# Editing a minibinder against a Flavobacteriaceae MORN repeat protein

The target is a MORN repeat protein from Flavobacteriaceae, possibly a single domain of it: MKKLILLLIILTSCKSNSQDIKEIKYSDLDIIISKDSAMVFSVNNKLLNGKYKFIYEGSTHYALGKFVDGRGEGKSEYYIDGMLKGTNELQNGLQNDLSIIYDKTGEVKWKIEMVNGKKHGLCWTKDVGEEYYIMDKKVTKEEFEDYEQNKKRQ

The starting design is a 92-residue minibinder: ELDEIRFSLKGLSAPLAPAIPFLFSRNARRLRRALENLAFDNDDELDRFFKDFFEEYGDDEDFDFPGMDPDDFAESLRDFLKEEIRRQLAEQ

The two are predicted to dock like this:
Amino acid sequence: MKKLILLLIILTSCKSNSQDIKEIKYSDLDIIISKDSAMVFSVNNKLLNGKYKFIYEGSTHYALGKFVDGRGEGKSEYYIDGMLKGTNELQNGLQNDLSIIYDKTGEVKWKIEMVNGKKHGLCWTKDVGEEYYIMDKKVTKEEFEDYEQNKKRQ
Amino acid sequence: ELDEIRFSLKGLSAPLAPAIPFLFSRNARRLRRALENLAFDNDDELDRFFKDFFEEYGDDEDFDFPGMDPDDFAESLRDFLKEEIRRQLAEQ
């Protein structure tokens, strides 16, 4: 009875620890680019599920991400030298909402609006300024505004 | 022919930055098309992908891949992807 209770406590602790953030090497990853162009991640033929930290030995680079059946979900973050270099927002393995890249001083360098893995909306770059896209097609600001107004009238 | 494009990062050298999953997931649609064209012995789209990728992520000072010249990084990664696609096609 005491040994069984101890075993249950150990198993429960292991499950709890495995749910926080799992550390994994980039060299262990298998990547699938699906038919819908999502990146799907696995290790040893098992799709990733939960929160992961991706590392590379001898490097200060690492990434943080959450996965459901190998597909990124929610916010992902990329770090170099302990500094946040970029973020993505993912839904079902596709970029959705904002993709942001920071410069070495921590200021926003690029900010890109995304819908289902395509540029859609404002694409802002520190050195260039504003550009506009409709589903990966570069357009003028007026064309984008007209597209959004016509969509609202429906 | 290629419903899914699969590759392992196991053969990738250590200096080819862990940024690969981050940067590639941002551009996965273009990458997939470029890799499909490799199956037809056409590497123009992959070459254009890497040209545009480095233009977009830009200035060496602002986007630092430590320990590797950007041109060497691009060439090594391009060669790696070509080999992986060749290997996948040979398994069919």

The site is built mostly from the target's strands. The binder's first strand pairs with the target's I31 and I33. Its first helix lies across a hydrophobic surface that includes the target's Y26, M39, F41 and Y78. Its second helix and the following loop reach the target's W110 and the lysines K85, K104 and K109.

All structures and binding changes here are computed by a model that scores predicted interfaces; none is measured. Edits are always to the binder, and each trial builds on the running best and is compared with it.

## 1. L35W and Y57I

With L35W in the first helix and Y57I in the second, the design scores below the start. The binder's L35 only grazes the target's I33, while its Y57 rests against the target's I101 and W110. The edited binder has no reliable predicted placement, so the contacts cannot show whether added bulk or the lost ring is responsible.

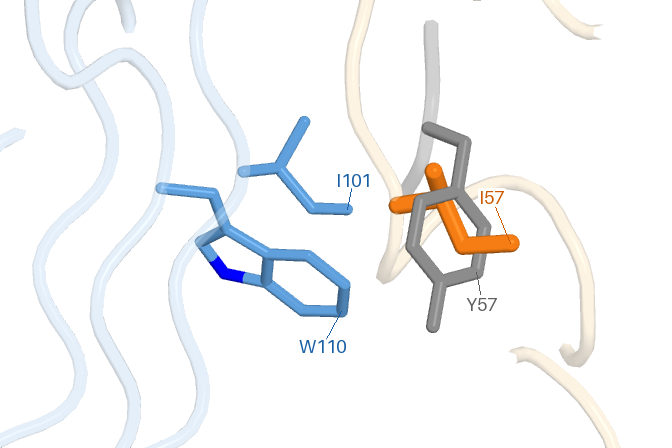
Y57I beside the target's I101 and W110, with the old side chain in gray, the new one in orange and target residues in blue. Throughout, dashed lines are the polar contacts of just the one model drawn; the text counts only contacts that most of the models share.

## 2. R32W

R32W, in the first helix, leaves predicted affinity about level. Arginine hydrogen-bonds to the target's backbone at I33 and S34; tryptophan gives up those bonds but lies against I33, S34 and K35. Broad packing may compensate for the polar contacts, though other contacts also rearrange. R32 stays.

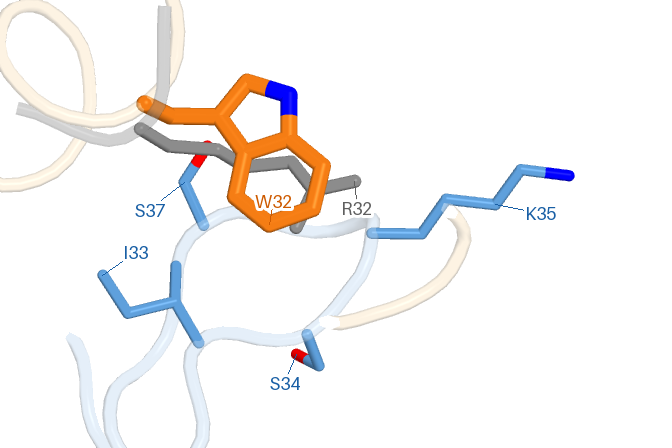
R32W with the target's I33, S34, K35 and S37.

## 3. K10V and A17V

Predicted affinity falls sharply when K10V, in the loop after the strand, joins A17V in the first helix. The original residues only brush the target, at S27 and H61 respectively, and the new design cannot be placed with confidence. Valine's branching is unfavorable in helices, but these light contacts do not explain so large a drop.

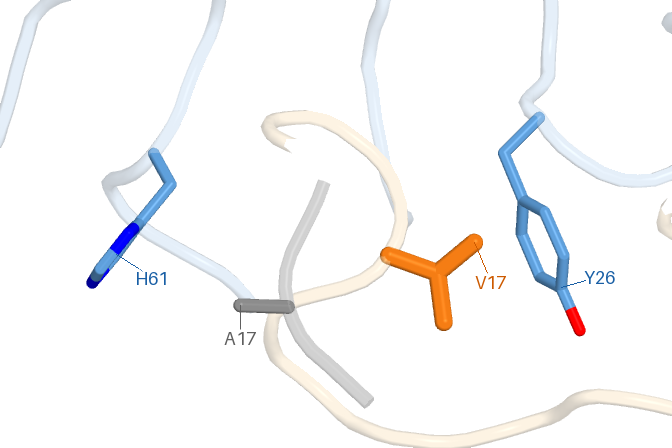
A17V near the target's Y26 and H61.

## 4. L9Y and P18I

The pair L9Y and P18I is inferior by the score. In the loop, tyrosine keeps leucine's contacts and adds the target's S27. In the first helix, isoleucine trades the target's Y56 for Y78 and loses a backbone hydrogen bond to Y26. The whole binder shifts, suggesting that the extra bulk at one or both positions is hard to accommodate.

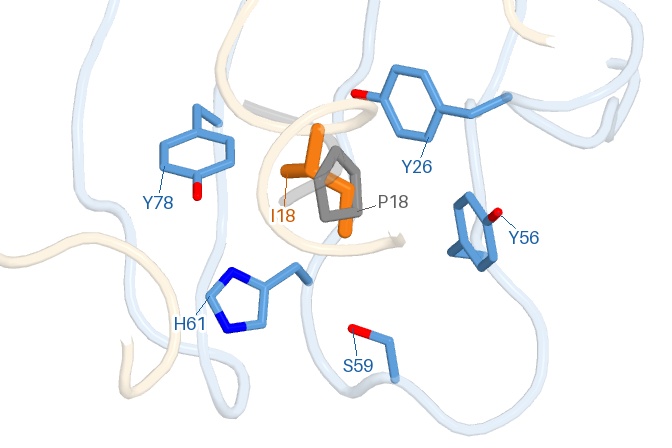
P18I among the target's Y26, Y56, S59, H61 and Y78.

## 5. P21V

P21V, in the first helix, scores above the start and becomes the running best. Valine sits against the target's Y26 and F41, just as proline does, and a few contacts elsewhere disappear, so the gain is not explained by new partners. Valine may fit these rings better, or help by restoring the backbone NH that proline lacks.

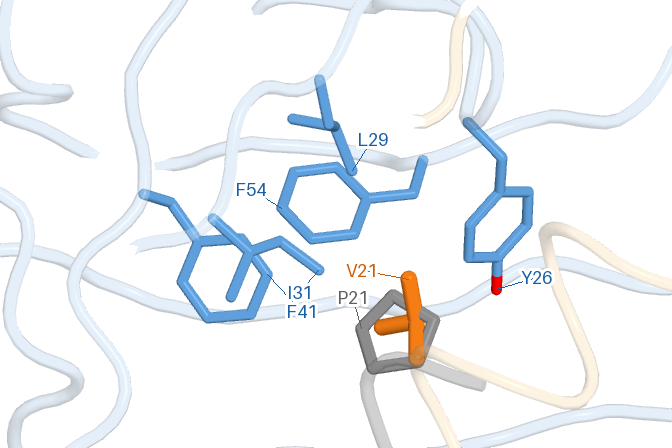
P21V with the target's Y26, L29, I31, F41 and F54.

## 6. L9W and F24T

Combining L9W with F24T in the first helix brings a large fall in predicted affinity. Tryptophan keeps leucine's contacts with the target's L29 and I31. Threonine, small and polar, gives up phenylalanine's packing against the target's I33 and M39. The binder shifts, and its V21 loses the target's F41. Both an overfilled position 9 and an underfilled position 24 are plausible causes.

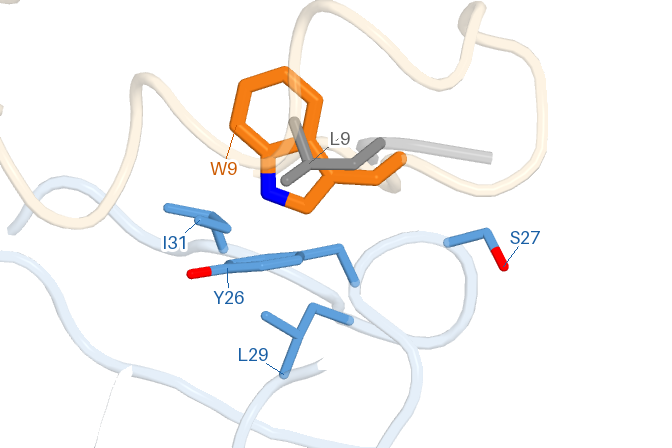
L9W beside the target's Y26, S27, L29 and I31.

## 7. R29K and R32Q

R29K and R32Q, both in the first helix, score far below the running best. Lysine retains the target's S37 but loses K118. Glutamine keeps the hydrogen bond to the target's S34 backbone and adds one to S37, but loses the bond to I33 and the packing against K35. Since tryptophan is tolerated at 32, lost reach and surface area may matter more than that hydrogen bond, though either edit could be responsible.

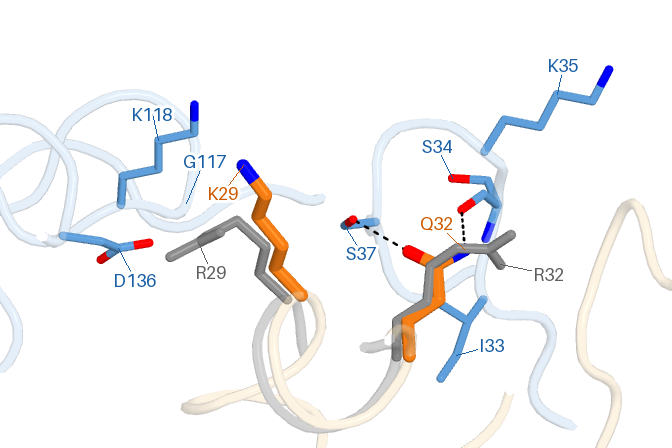
R32Q and R29K with the target's I33, S34, K35, S37, G117, K118 and D136.

## 8. E56R and E61D

Predicted affinity rises with E56R in the second helix and E61D in the next loop, and both are carried forward. In the running best, the binder's E56 touches the target's W110 and forms a salt bridge with K119; arginine instead lies against T125. Residue 61 only skims the target's K104 before and after. These contacts offer no clear reason for the gain, and neither edit can claim it alone.

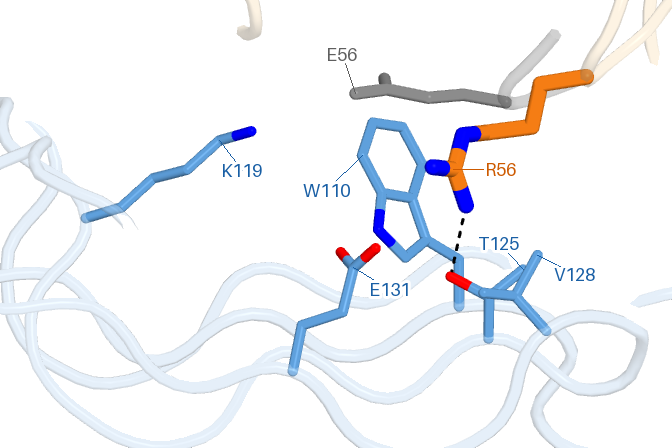
E56R with the target's W110, K119, T125, V128 and E131.

## 9. A17Y and S25T

Two first-helix edits, A17Y and S25T, prove inferior by the score. Tyrosine adds the target's Y26 and S27 to alanine's contact with Y56. Threonine loses serine's backbone hydrogen bond to the target's N88 and makes only glancing contacts. The binder's R26 also loses its bond to the target's T87 backbone, so the larger side chains may be unsettling the helix.

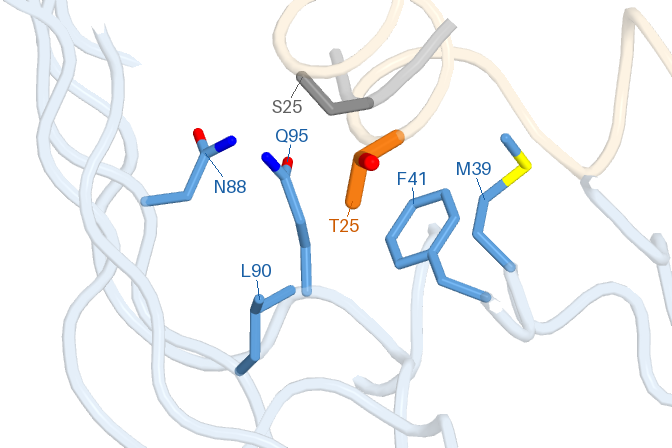
S25T among the target's M39, F41, N88, L90 and Q95.

## 10. A14G and R56Q

A14G in the first helix and R56Q in the second score about even with the running best, and neither is kept. Glycine preserves the backbone hydrogen bond to the target's Y56 but loses alanine's packing there. Glutamine leaves the target's T125 and only brushes W110. Unless the effects cancel, neither the methyl at 14 nor the positive charge at 56 seems essential.

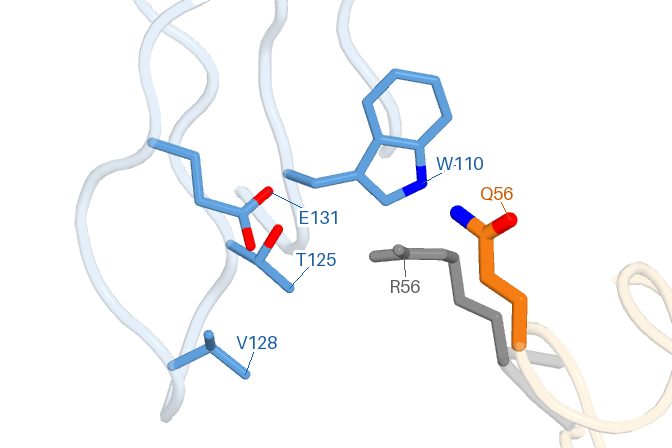
R56Q with the target's W110, T125, V128 and E131.

## 11. E4R

E4R, just before the strand, lowers predicted affinity. Both side chains lie against the target's I32, and the binder's R26 even gains contacts with the target's N88. The contacts do not account for the loss, although reversing a negative charge could be unfavorable against such a lysine-rich target.

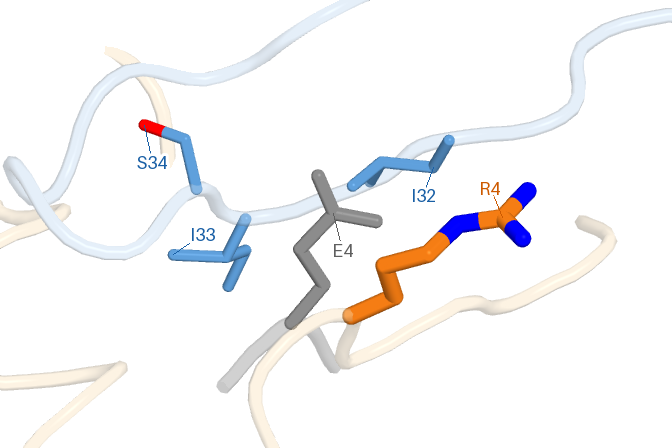
E4R beside the target's I32, I33 and S34.

## 12. F7Y and V21W

The design with F7Y in the strand and V21W in the first helix is far inferior by the score. The binder's F7 packs against the target's I31 and I33, and its V21 against Y26, F41 and F54. No dependable arrangement is predicted after the edits. Tryptophan may be too large for valine's space, and tyrosine may bring a hydroxyl into nonpolar surroundings.

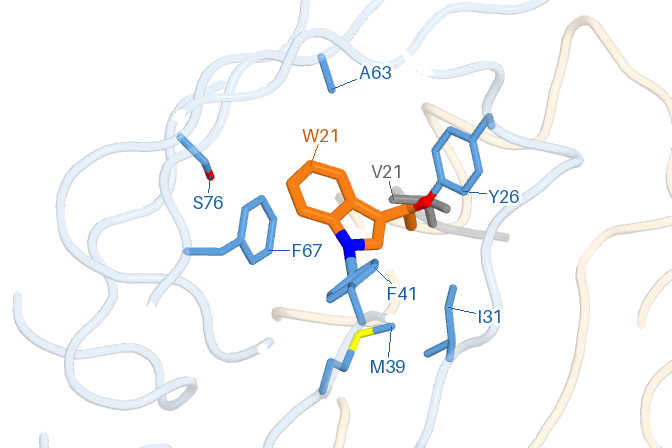
V21W with the target's Y26, I31, M39, F41, A63, F67 and S76.

## 13. P18T and V21I

Predicted affinity drops steeply with P18T and V21I in the first helix. Proline rests on the target's Y26, Y56 and H61, whereas threonine only grazes Y26 and H61. Isoleucine keeps the target's Y26 and F41 but exchanges F54 for I31. The binder's S25 and R26 lose hydrogen bonds to the target's N88 and T87, perhaps because the branched replacements alter how the helix sits.

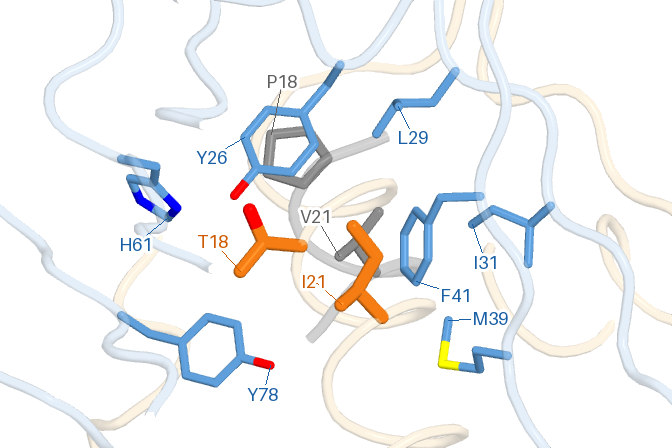
V21I and P18T with the target's Y26, L29, I31, M39, F41, H61 and Y78.

## 14. F22V and D60Q

F22V in the first helix, together with D60Q in the loop after the second, scores below the running best. Phenylalanine spans the target's Y78 and I101, but valine reaches only Y78. Neutral glutamine loses aspartate's salt bridge to the target's K109 and finds no lasting partner. Either loss could account for the result.

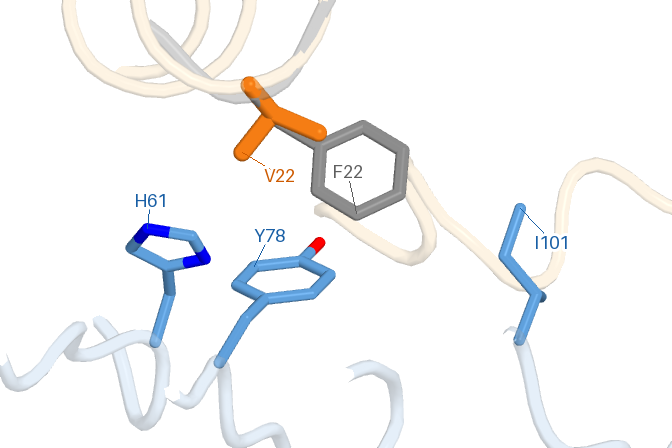
F22V beside the target's H61, Y78 and I101.

## 15. F7L and P18A

F7L and P18A are superior by the score, and both enter the running best. Leucine preserves the strand's backbone pairing with the target's I31 but loses the ring's packing on I31 and I33. Alanine keeps only the target's Y26. Nearby, the binder's P15 gains the target's Y56, and its A17 gains Y26 and S27. Smaller side chains may let the helix settle better, consistent with the poorer results for isoleucine and threonine at 18, although none of these edits is tested alone.

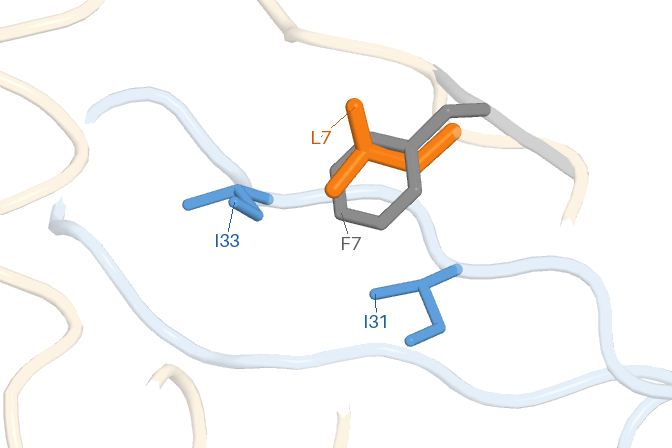
F7L with the target's I31 and I33.

## 16. S8K and L9W

With S8K in the strand and L9W just after it, the design scores far below the running best. Lysine loses serine's hydrogen bond to the target's D30 and forms no stable salt bridge in its place. Tryptophan retains the target's L29 and I31 and reaches Y26 and S27, but the binder's K10 loses its backbone pairing with S27. Crowding at 9 would fit the earlier aromatic substitutions, though the lost serine bond may also contribute.

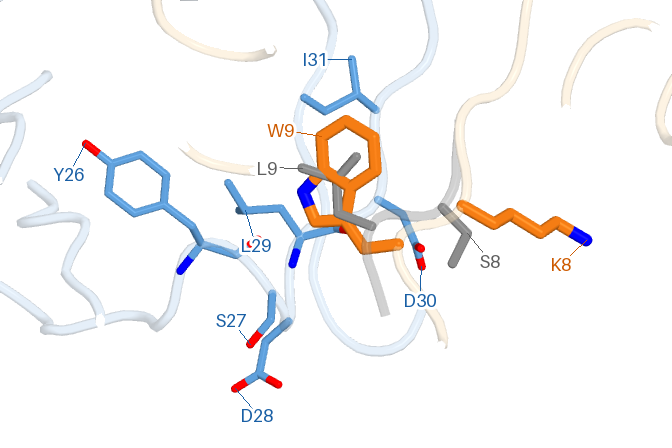
L9W and S8K with the target's Y26, S27, D28, L29, D30 and I31.

## 17. F24L and D62N

F24L in the first helix and D62N in the loop after the second leave predicted affinity essentially unchanged, and neither is kept. Leucine maintains contact with the target's I33 and M39 and adds I31. Asparagine gives up aspartate's salt bridge to the target's K109 and its hydrogen bonds to K85 and K104. Those bonds may be dispensable, or the added packing may offset their loss.

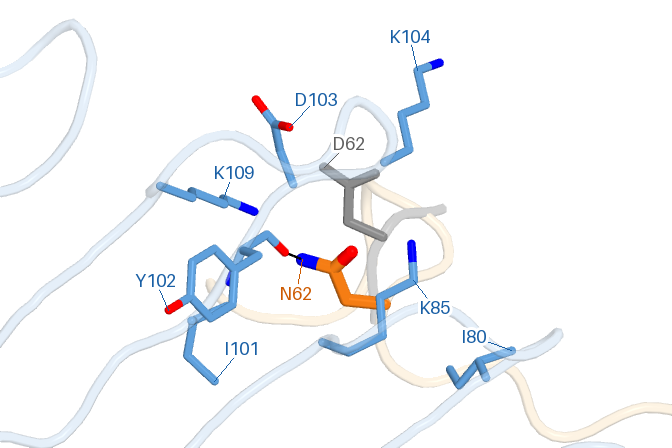
D62N among the target's I80, K85, I101, Y102, D103, K104 and K109.

## The final design

The overall best carries F7L, P18A, P21V, E56R and E61D, and scores far above the start with a confidently predicted interface: ELDEIRLSLKGLSAPLAAAIVFLFSRNARRLRRALENLAFDNDDELDRFFKDFFERYGDDDDFDFPGMDPDDFAESLRDFLKEEIRRQLAEQ

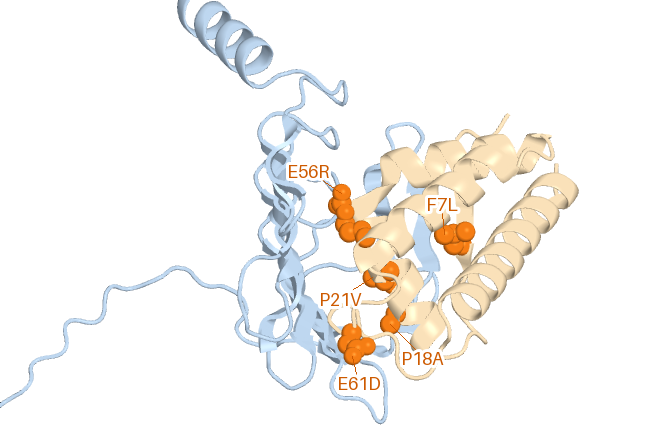
The final complex, with the target in pale blue, the binder in pale orange and side chains that differ from the start as orange spheres.

## What this target wants

The predictions favor a binder that pairs its backbone with the target's S27, L29, I31, I33 and K35. Along this edge, the preferred binder residues are glutamate over arginine at 4, serine at 8 to bond with the target's D30, and leucine at 7 and 9. Every design with an aromatic at 9 scores lower, though each has a second edit.

In the first helix, the predictions favor compact side chains against the target's Y26: alanine at 17 and 18, and valine at 21, the only improvement isolated by a single edit. Larger replacements here appear only in lower-scoring pairs. Bigger hydrophobic residues belong further along, with F22 spanning the target's Y78 and I101, and phenylalanine or leucine at 24 covering I33 and M39.

Beyond these, the modelled interface uses the binder's S25 and R26 to bond around the target's T87, N88 and S99, R29 to pair with D136, and a large side chain at 32 to cover I33 through K35. The binder's Y57 lies against the target's I101 and K109, and its aspartates at 60 to 62 meet K104 and K109, although D62 may be replaceable.

Overall, the predictions argue against crowding the target's Y26, shrinking the binder's side chains at both 29 and 32, or judging an edit by its added contacts alone.